The target is UPF0738 protein Bcer98_0913 from Bacillus cytotoxicus.

Target sequence: MQNKIQVKSVKERENALIFCAENTEIEVKELTARNHVLVDSDHLSFLYILENESSFVYVSIPHTCWEAMREAMQQDKKMFVHVNDMEIELEQLKEELEYLIRNIEGNANYGEELVSAVEKVFL

Starting minibinder sequence: NEKEQVFAELEKLSEAAFEAIDEEDFEEYFVVDNILYRLLRKYRDDHEIMQATFTILQRAEDRYEEVIEELQ

Folding the sequences together gives this model.
């Protein structure tokens, strides 16, 4: 999928968590946060939506990063994605995830493997 | 009611996309894919519609890539 920014690792700073992503050919300078998070059940990932005037770009946060993300949420740290030497704040990611996780809990519509992984880490 | 009509349309578009891919009618698949992206953008404020539309797009793209790889 050409519109995906793939997170590969995390880096902690004093008051922030940085999702470190692969370099991409996607133009990232005009992207703004839109406070939308989707679920990718097939890849056990959360997708944070960035957009410009014409397209959506998806920041894929795989389950391997979720424990660090939970800790950052608990400490109320800001969270950013680092891609192509830019950092973009994932505004409202904590609030959107808290809402989404409550919808996922016990909800087989999201798929058994995703629900189990979410419950193990966040609940 | 509009929301129910959108989900019914999504089911038809999903069937059309997968059928087009399986029949190797990739021009039709690209047409359906474009329609799905328009729905994703149109309903950007409705989480359920966005989630369902994205899931179709991703699964169809995965299937398309499988078929293309087998055809080489």
């Amino acid at each position: 999928m050409q519109n995906k920014i793939q997170v590969k690792s995390v880096k902690e700073r004093e008051n922030a968590l940085i999702f470190c992503a692969e370099n991409t050919e996607i133009e990232v300078k005009e992207l703004t946060a839109r406070n939308h998070v989707l679920v990718d059940s097939d890849h056990l990932s959360f997708l944070y939506i960035l957009e410009n005037e014409s397209s959506f770009v998806y920041v894929s946060i795989p389950h391997t990063c979720w424990e660090a993300m939970r800790e950052a949420m608990q400490q109320d740290k800001k969270m950013f994605v680092h891609v192509n030497d830019m950092e973009i704040e994932l505004e409202q990611l904590k609030e959107e995830l808290e809402y989404l996780i409550r919808n996922i809990e016990g909800n087989a519509n999201y798929g058994e493997e995703l629900v189990s992984a979410v419950e193990k880490v966040f609940l | 009611n509009e929301k129910e009509q959108v989900f019914a349309e999504l089911e038809k578009l999903s069937e059309a996309a997968f059928e087009a891919i399986d029949e190797e009618d990739f021009e039709e698949y690209f047409v359906v894919d474009n329609i799905l992206y328009r729905l994703l953008r149109k309903y950007r404020d409705d989480h359920e519609i966005m989630q369902a539309t994205f899931t179709i797009l991703q699964r169809a793209e995965d299937r398309y890539e499988e078929v293309i790889e087998e055809l080489q």

Every structure and binding outcome here is a computational prediction, and none comes from an experiment.

## Design 1: L40V+H47T+M50S+Q51M

Is L40V+H47T+M50S+Q51M worth making in the binder? Probably not: binding is predicted to fall far below that of the starting design, which remains the running best.

Originally, binder L40 and M50 rest against target F56, H47 and Q51 cover target L38, and Q51 hydrogen-bonds to the backbone of target V39. The altered binder cannot be placed reliably. Smaller side chains may leave this hydrophobic patch poorly covered, though no single replacement can be blamed.

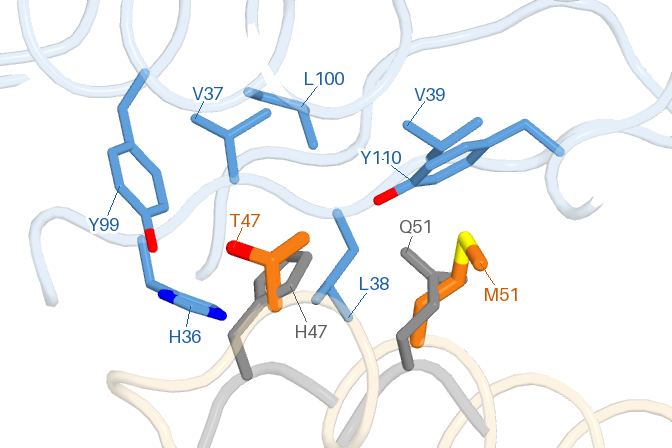
H47T and Q51M near target L38 and V39, with old side chains gray, new ones orange and target residues blue. Dashes in these pictures mark polar contacts in a single prediction; the discussion ignores those that don't recur across predictions.

## Design 2: Y37V+R41N+M50R+Q51A

What does Y37V+R41N+M50R+Q51A do to affinity for the target? It sharply reduces predicted affinity.

Again the model finds no convincing arrangement. The replacements remove binder R41, which hydrogen-bonds to the target backbone at E53 and S54, along with the M50 and Q51 side chains. Putting a charge where methionine meets target F56 could be costly, but that effect is not isolated.

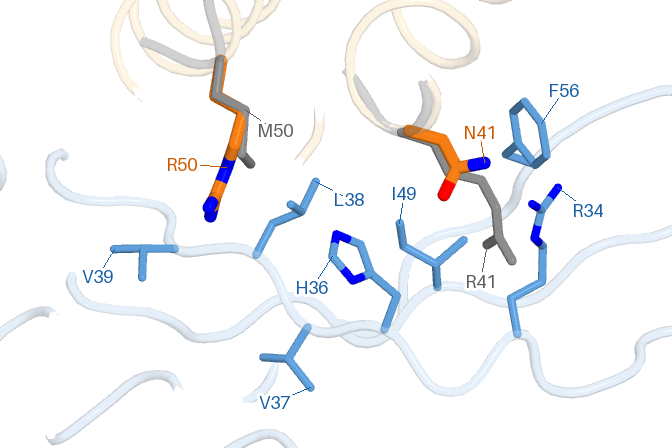
R41N and M50R with target H36, L38 and F56, the old binder superimposed on the new pose.

## Design 3: R44K

Following R44K, how does the binder compare with the running best? It is predicted to bind comparably, so R44 stays.

In this binder loop, either residue forms a salt bridge with target E51 and a backbone hydrogen bond to target H36. Lysine adds packing against target R34 and F56, but still holds a positive charge beside the positive R34.

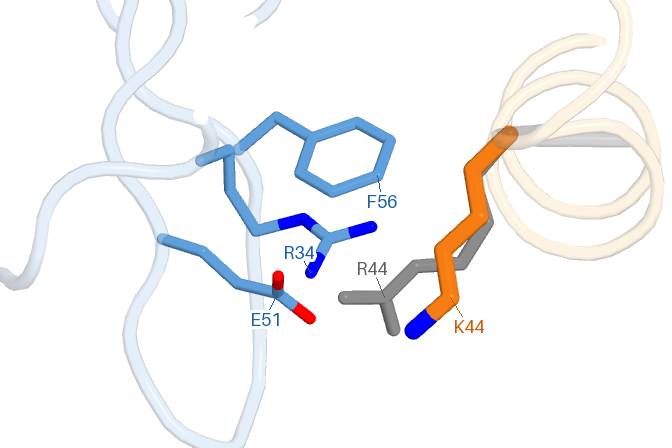
R44K beside target R34, E51 and F56.

## Design 4: R44Q

How does R44Q alter the interaction with the target? The predicted interaction is enhanced, making this the running best.

Glutamine gives up the salt bridge with target E51, but hydrogen-bonds to target R34, leans on F56 and keeps the backbone bond to H36. Turning a repulsive neighbor into a hydrogen-bonding partner plausibly outweighs the lost charge pair.

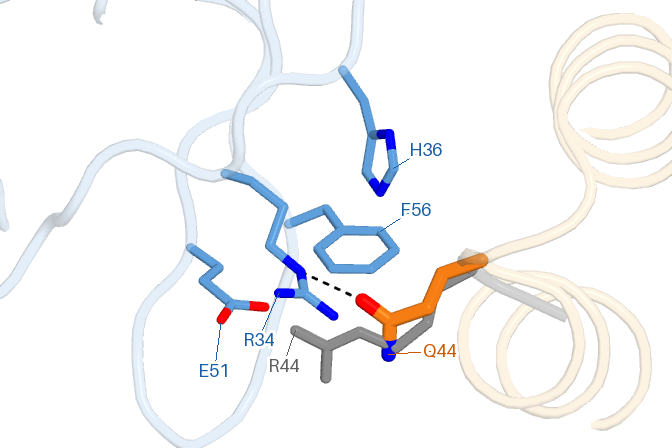
R44Q among target R34, H36, E51 and F56.

## Design 5: E65T

Could E65T cost the binder some of its grip? No, the modelled grip stays about as before, and the replacement is not kept.

Neither glutamate nor threonine makes lasting contact with the target from this spot on the binder's third helix.

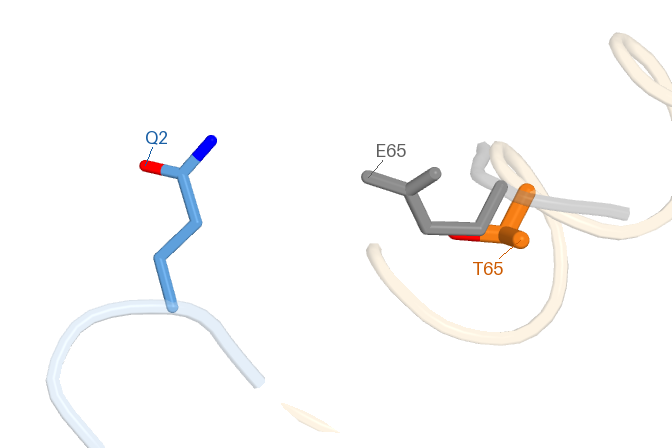
E65T with target Q2.

## Design 6: N1S+Q44K

Is N1S+Q44K worth a try? Probably not, as binding is predicted to fall.

Binder position 1 has no stable target contact either way. K44 keeps the backbone bond to target H36, but loses glutamine's hydrogen bond to target R34 and its packing on F56, making it the likelier cause.

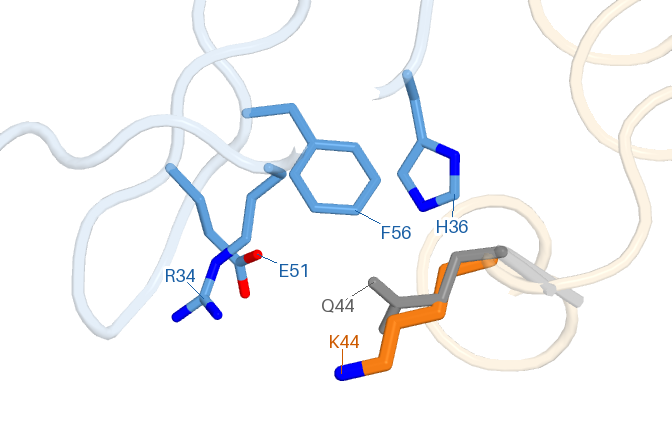
Q44K near target R34, H36, E51 and F56.

## Design 7: Q58D

What happens to affinity with Q58D? It is predicted to drop steeply.

On the binder's third helix, Q58 touches target M1 and hydrogen-bonds to target D40. Aspartate instead bonds to target Q2 and forms a salt bridge with K4, but sits close to the target's acidic D40 and D42. That repulsion, together with the lost D40 bond, probably overwhelms the gains.

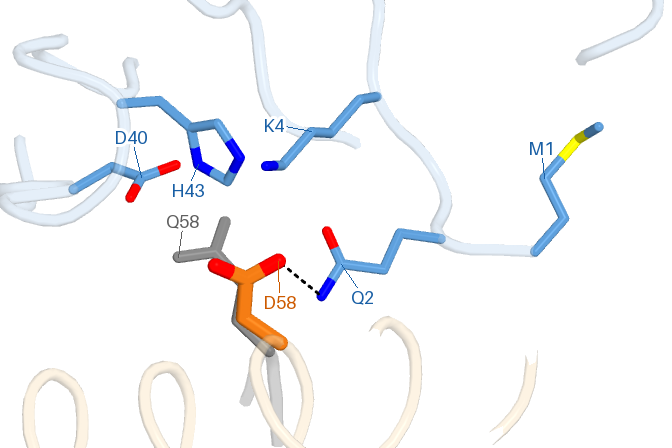
Q58D among target M1, Q2, K4 and D40.

## Design 8: Y37V

With Y37V, how does the binder measure up to the running best? Computed binding is about equal, and Y37 stays.

This tyrosine on the binder's second helix only grazes target M1 and Y58, while valine makes no persistent contact. In this design there seems to be little to lose.

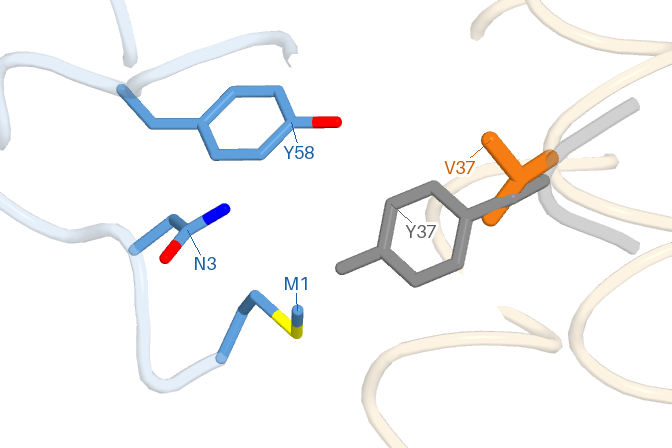
Y37V near target M1, N3 and Y58.

## Design 9: E65H

How does E65H change the interaction? In the prediction, it weakens it.

Unlike glutamate, histidine reaches target M1, packing against it and bonding to its backbone. Meanwhile, binder F54 and Q58 lose their hold on M1. The trade may be unfavorable, but the same losses are tolerated in design 8, so the contacts do not settle the cause.

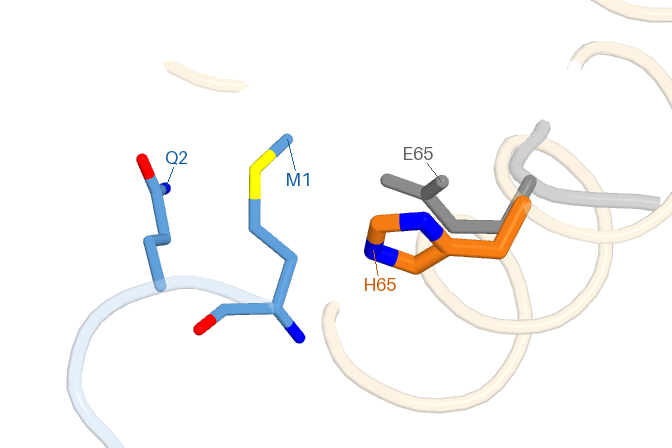
E65H beside target M1 and Q2.

## Design 10: Q44H

Could Q44H loosen the binder's grip? Yes, a looser grip is expected.

Histidine preserves the hydrogen bonds to target R34 and H36 but no longer lies against target F56. Its rigid ring may be less able than flexible glutamine to serve the polar and aromatic neighbors at once.

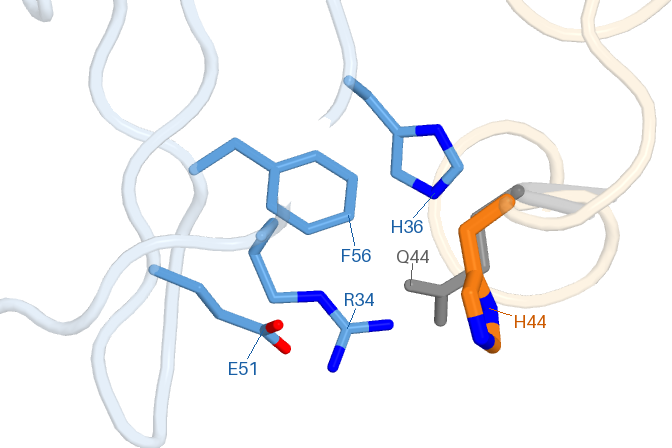
Q44H among target R34, H36, E51 and F56.

## Design 11: Q58N

Is Q58N worthwhile? Not for binding: no real change is expected, and Q58 stays.

Although shorter, asparagine still touches target M1 and hydrogen-bonds to target D40. It is nearly the size of aspartate, which suggests that charge, more than length, is the trouble in design 7.

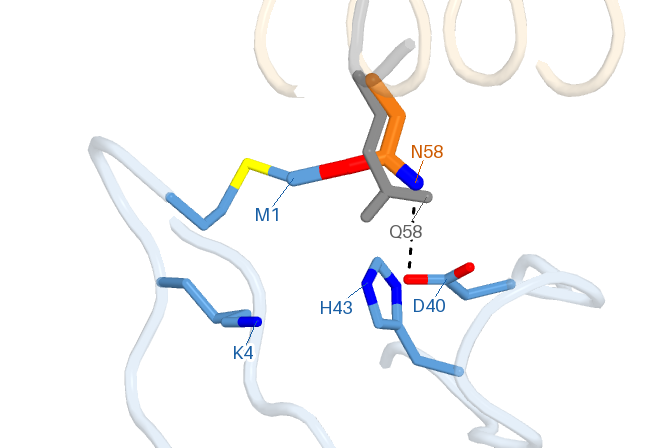
Q58N near target M1, K4 and D40.

## Design 12: D22E+L40M

What does D22E+L40M do to affinity? It raises predicted affinity, and both replacements join Q44 in the running best.

On the binder's second helix, L40 contacts target F56, whereas M40 reaches target Y58 too. A longer, flexible hydrophobic chain may fit these aromatic rings better. Binder position 22 stays off the interface, so methionine is the likelier contributor, though it is not tested alone.

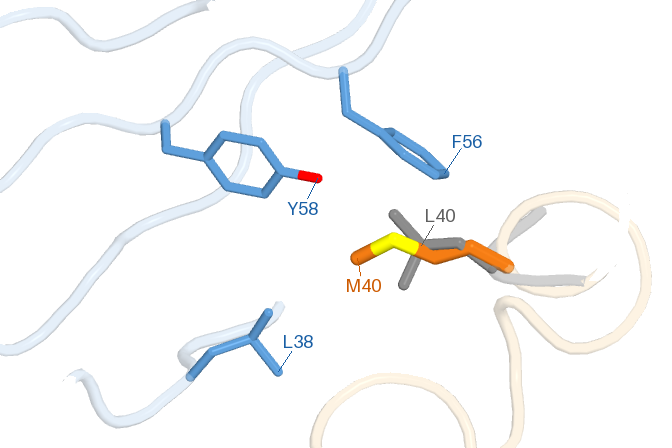
L40M beside target L38, F56 and Y58.

## Design 13: L10A+V32I+Q44K+D62E

After L10A+V32I+Q44K+D62E, how does the binder compare with the running best? It is predicted to bind better, and all four replacements carry forward.

Binder positions 10 and 32 make no lasting target contact. On the third helix, D62 only brushes target M1 and H43, while the longer E62 hydrogen-bonds to H43, despite approaching the negative target D42.

Binder K44 brings back the like charge beside target R34, but packs against R34 and F56 and pairs with target E51, contacts it lacks in design 6. Lysine's value may depend on its surroundings, or the other replacements may compensate for it.

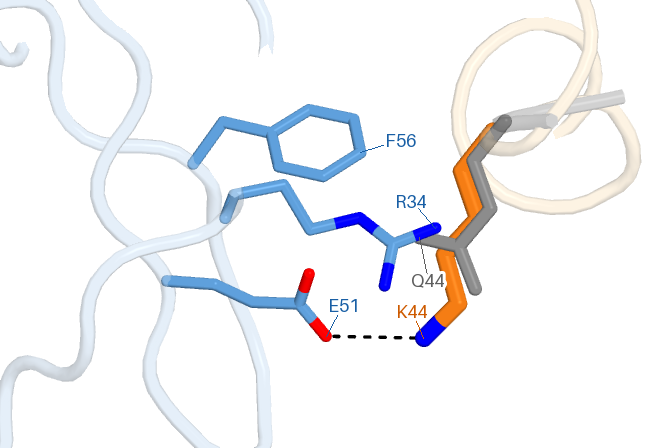
Q44K with target R34, E51 and F56.

## Design 14: F7L+A52E+E65F

How does F7L+A52E+E65F affect the interaction? The computed interaction is slightly enhanced, enough to make this the running best.

Binder E65 has only a glancing contact with target M1, and none of the new residues engages the target consistently. The contacts leave this small gain unexplained.

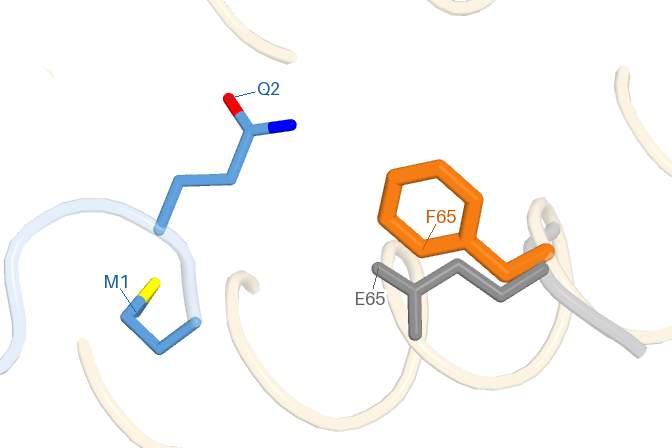
E65F with target M1 and Q2.

## Design 15: K44E+D45G+D46S+Q58R

Might K44E+D45G+D46S+Q58R cost the binder some grip? Yes, the predicted grip loosens drastically.

In the running best, binder K44 and D45 form salt bridges with target E51 and R34 respectively, Q58 hydrogen-bonds to target K4 and D40, and binder D46 has no regular partner. The new complex is too uncertain to read. Disrupting both loop charge pairs while putting arginine near target K4 could explain the loss.

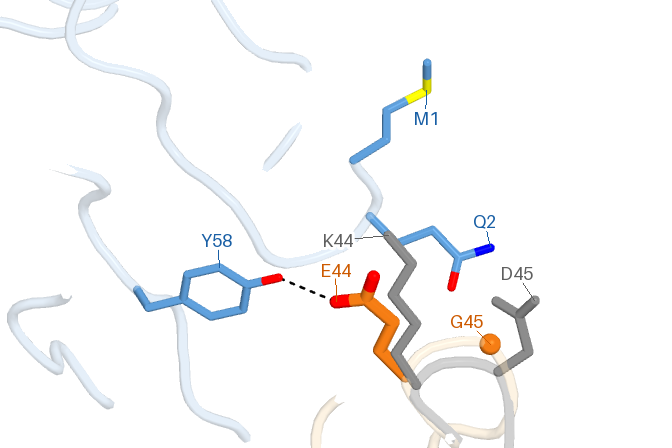
K44E and D45G with target M1, Q2 and Y58, the old binder superimposed on the new pose.

## Design 16: H47F

Is H47F worth adopting? Probably not, since binding is predicted to slip slightly.

Early in the binder's third helix, H47 rests on target L38 and hydrogen-bonds to the backbone of target V37. Phenylalanine keeps the L38 contact and adds target L100, but its ring cannot make that bond. The extra hydrophobic contact apparently falls just short of compensating.

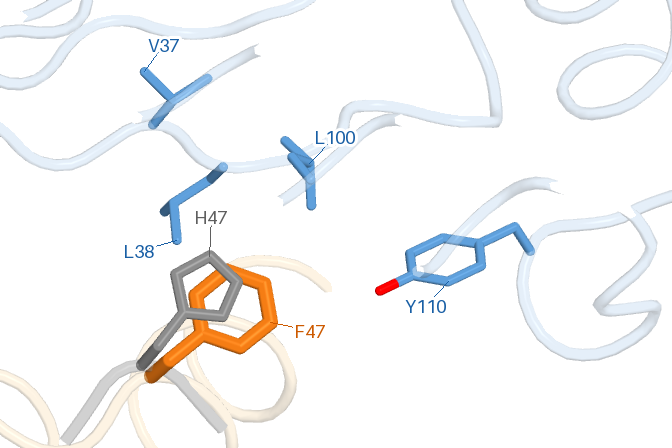
H47F near target V37, L38 and L100.

## Design 17: E28K+Y37L+Q58N

What does E28K+Y37L+Q58N mean for affinity? The model predicts a reduction.

By now, binder Y37 lies against target S55 and F56 and bonds to the F56 backbone, all of which leucine loses. Binder N58 touches target M1 but lacks glutamine's bonds to target K4 and D40, while position 28 remains out of contact. Positions 37 and 58 tolerate replacement in designs 8 and 11, but may matter more in this version of the interface.

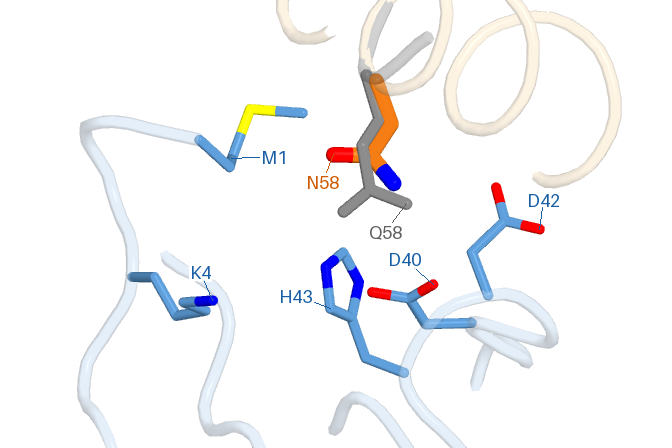
Q58N among target M1, K4, D40 and H43.

## Design 18: S14R+E48D

Following S14R+E48D, where does the binder stand against the running best? Predicted binding is comparable, and neither replacement is kept.

These positions, on the binder's first and third helices, have no sustained target contact before or after. Small rearrangements around target H36 appear to balance out.

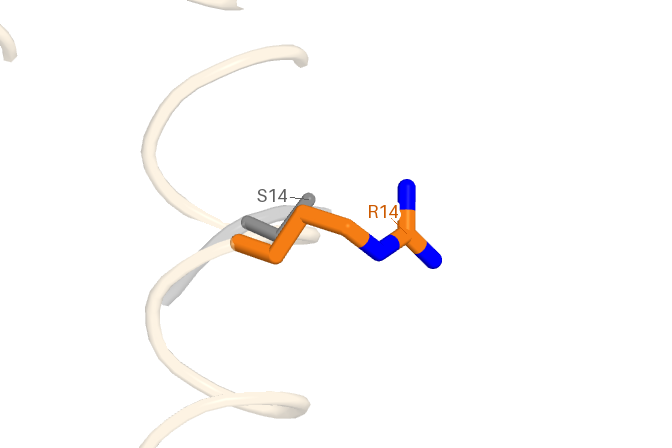
S14R, with no target residue near enough to draw.

## Design 19: R41W

How does R41W alter the interaction? It slightly strengthens the predicted interaction, and the replacement is kept.

From the binder's second helix, R41 bonds to the backbone of target E53 and touches S54 and F56. Tryptophan gives up that bond but spreads across target E51, E53, S54, S55 and F56, while binder M50 gains contact with target L38 and I49. The broad ring probably helps by covering more of the target loop.

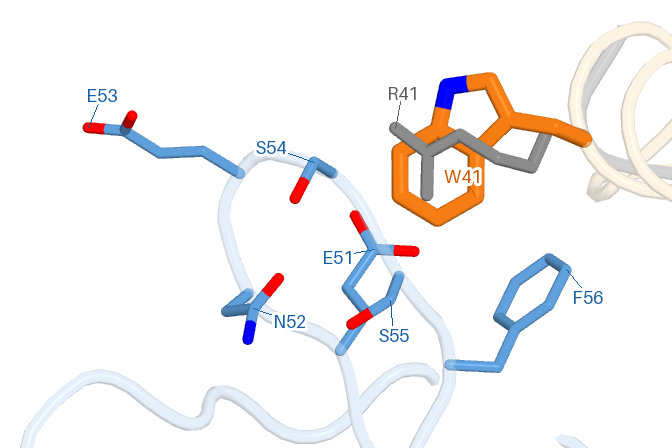
R41W beside target E51, E53, S54, S55 and F56.

## What the predictions favor

Design 19 is the best overall, and is predicted to bind far better than the start, with a confidently modelled interface. It carries F7L+L10A+D22E+V32I+L40M+R41W+R44K+A52E+D62E+E65F.

Final sequence: NEKEQVLAEAEKLSEAAFEAIEEEDFEEYFVIDNILYRLMWKYKDDHEIMQETFTILQRAEERYFEVIEELQ

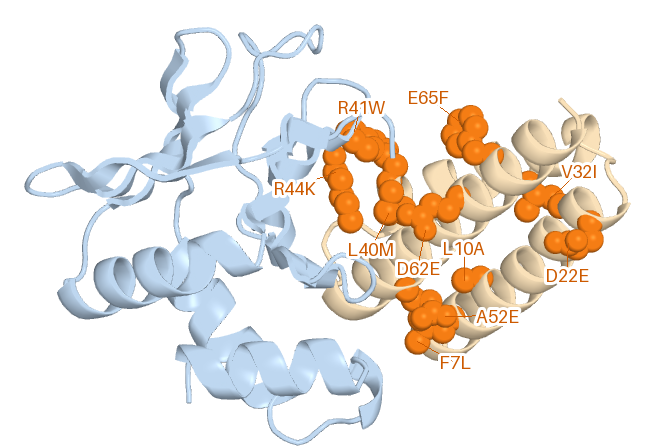
The final complex, with the target pale blue, the binder pale orange and side chains that differ from the start as orange spheres.

The predictions favor hydrophobic cover for the target's strands. Binder M40 and M50 meet target F56, M50 also reaches target L38 and I49, and binder F54 sits over target L38, L47 and Y58. Alongside, aromatic side chains at binder positions 37 and 41 suit the target loop leading into F56.

Around that core, they favor polar side chains with hydrogen-bonding partners. Binder Y37, H47, Q51 and E61 all bond to the target backbone. A neutral amide at binder 58 suits target K4 and D40, while binder R59 and E62 pair with target D42 and H43 respectively. Binder position 44 does best when it combines packing on target F56 with a polar partner, either as glutamine with target R34 or, in some backgrounds, as lysine with target E51.

The predictions argue against aspartate at binder 58, histidine at 44 or 65 and, mildly, phenylalanine at 47. They also strongly disfavor combined replacements that strip out binder M50 and Q51, or that disrupt the binder loop's salt bridges together with Q58.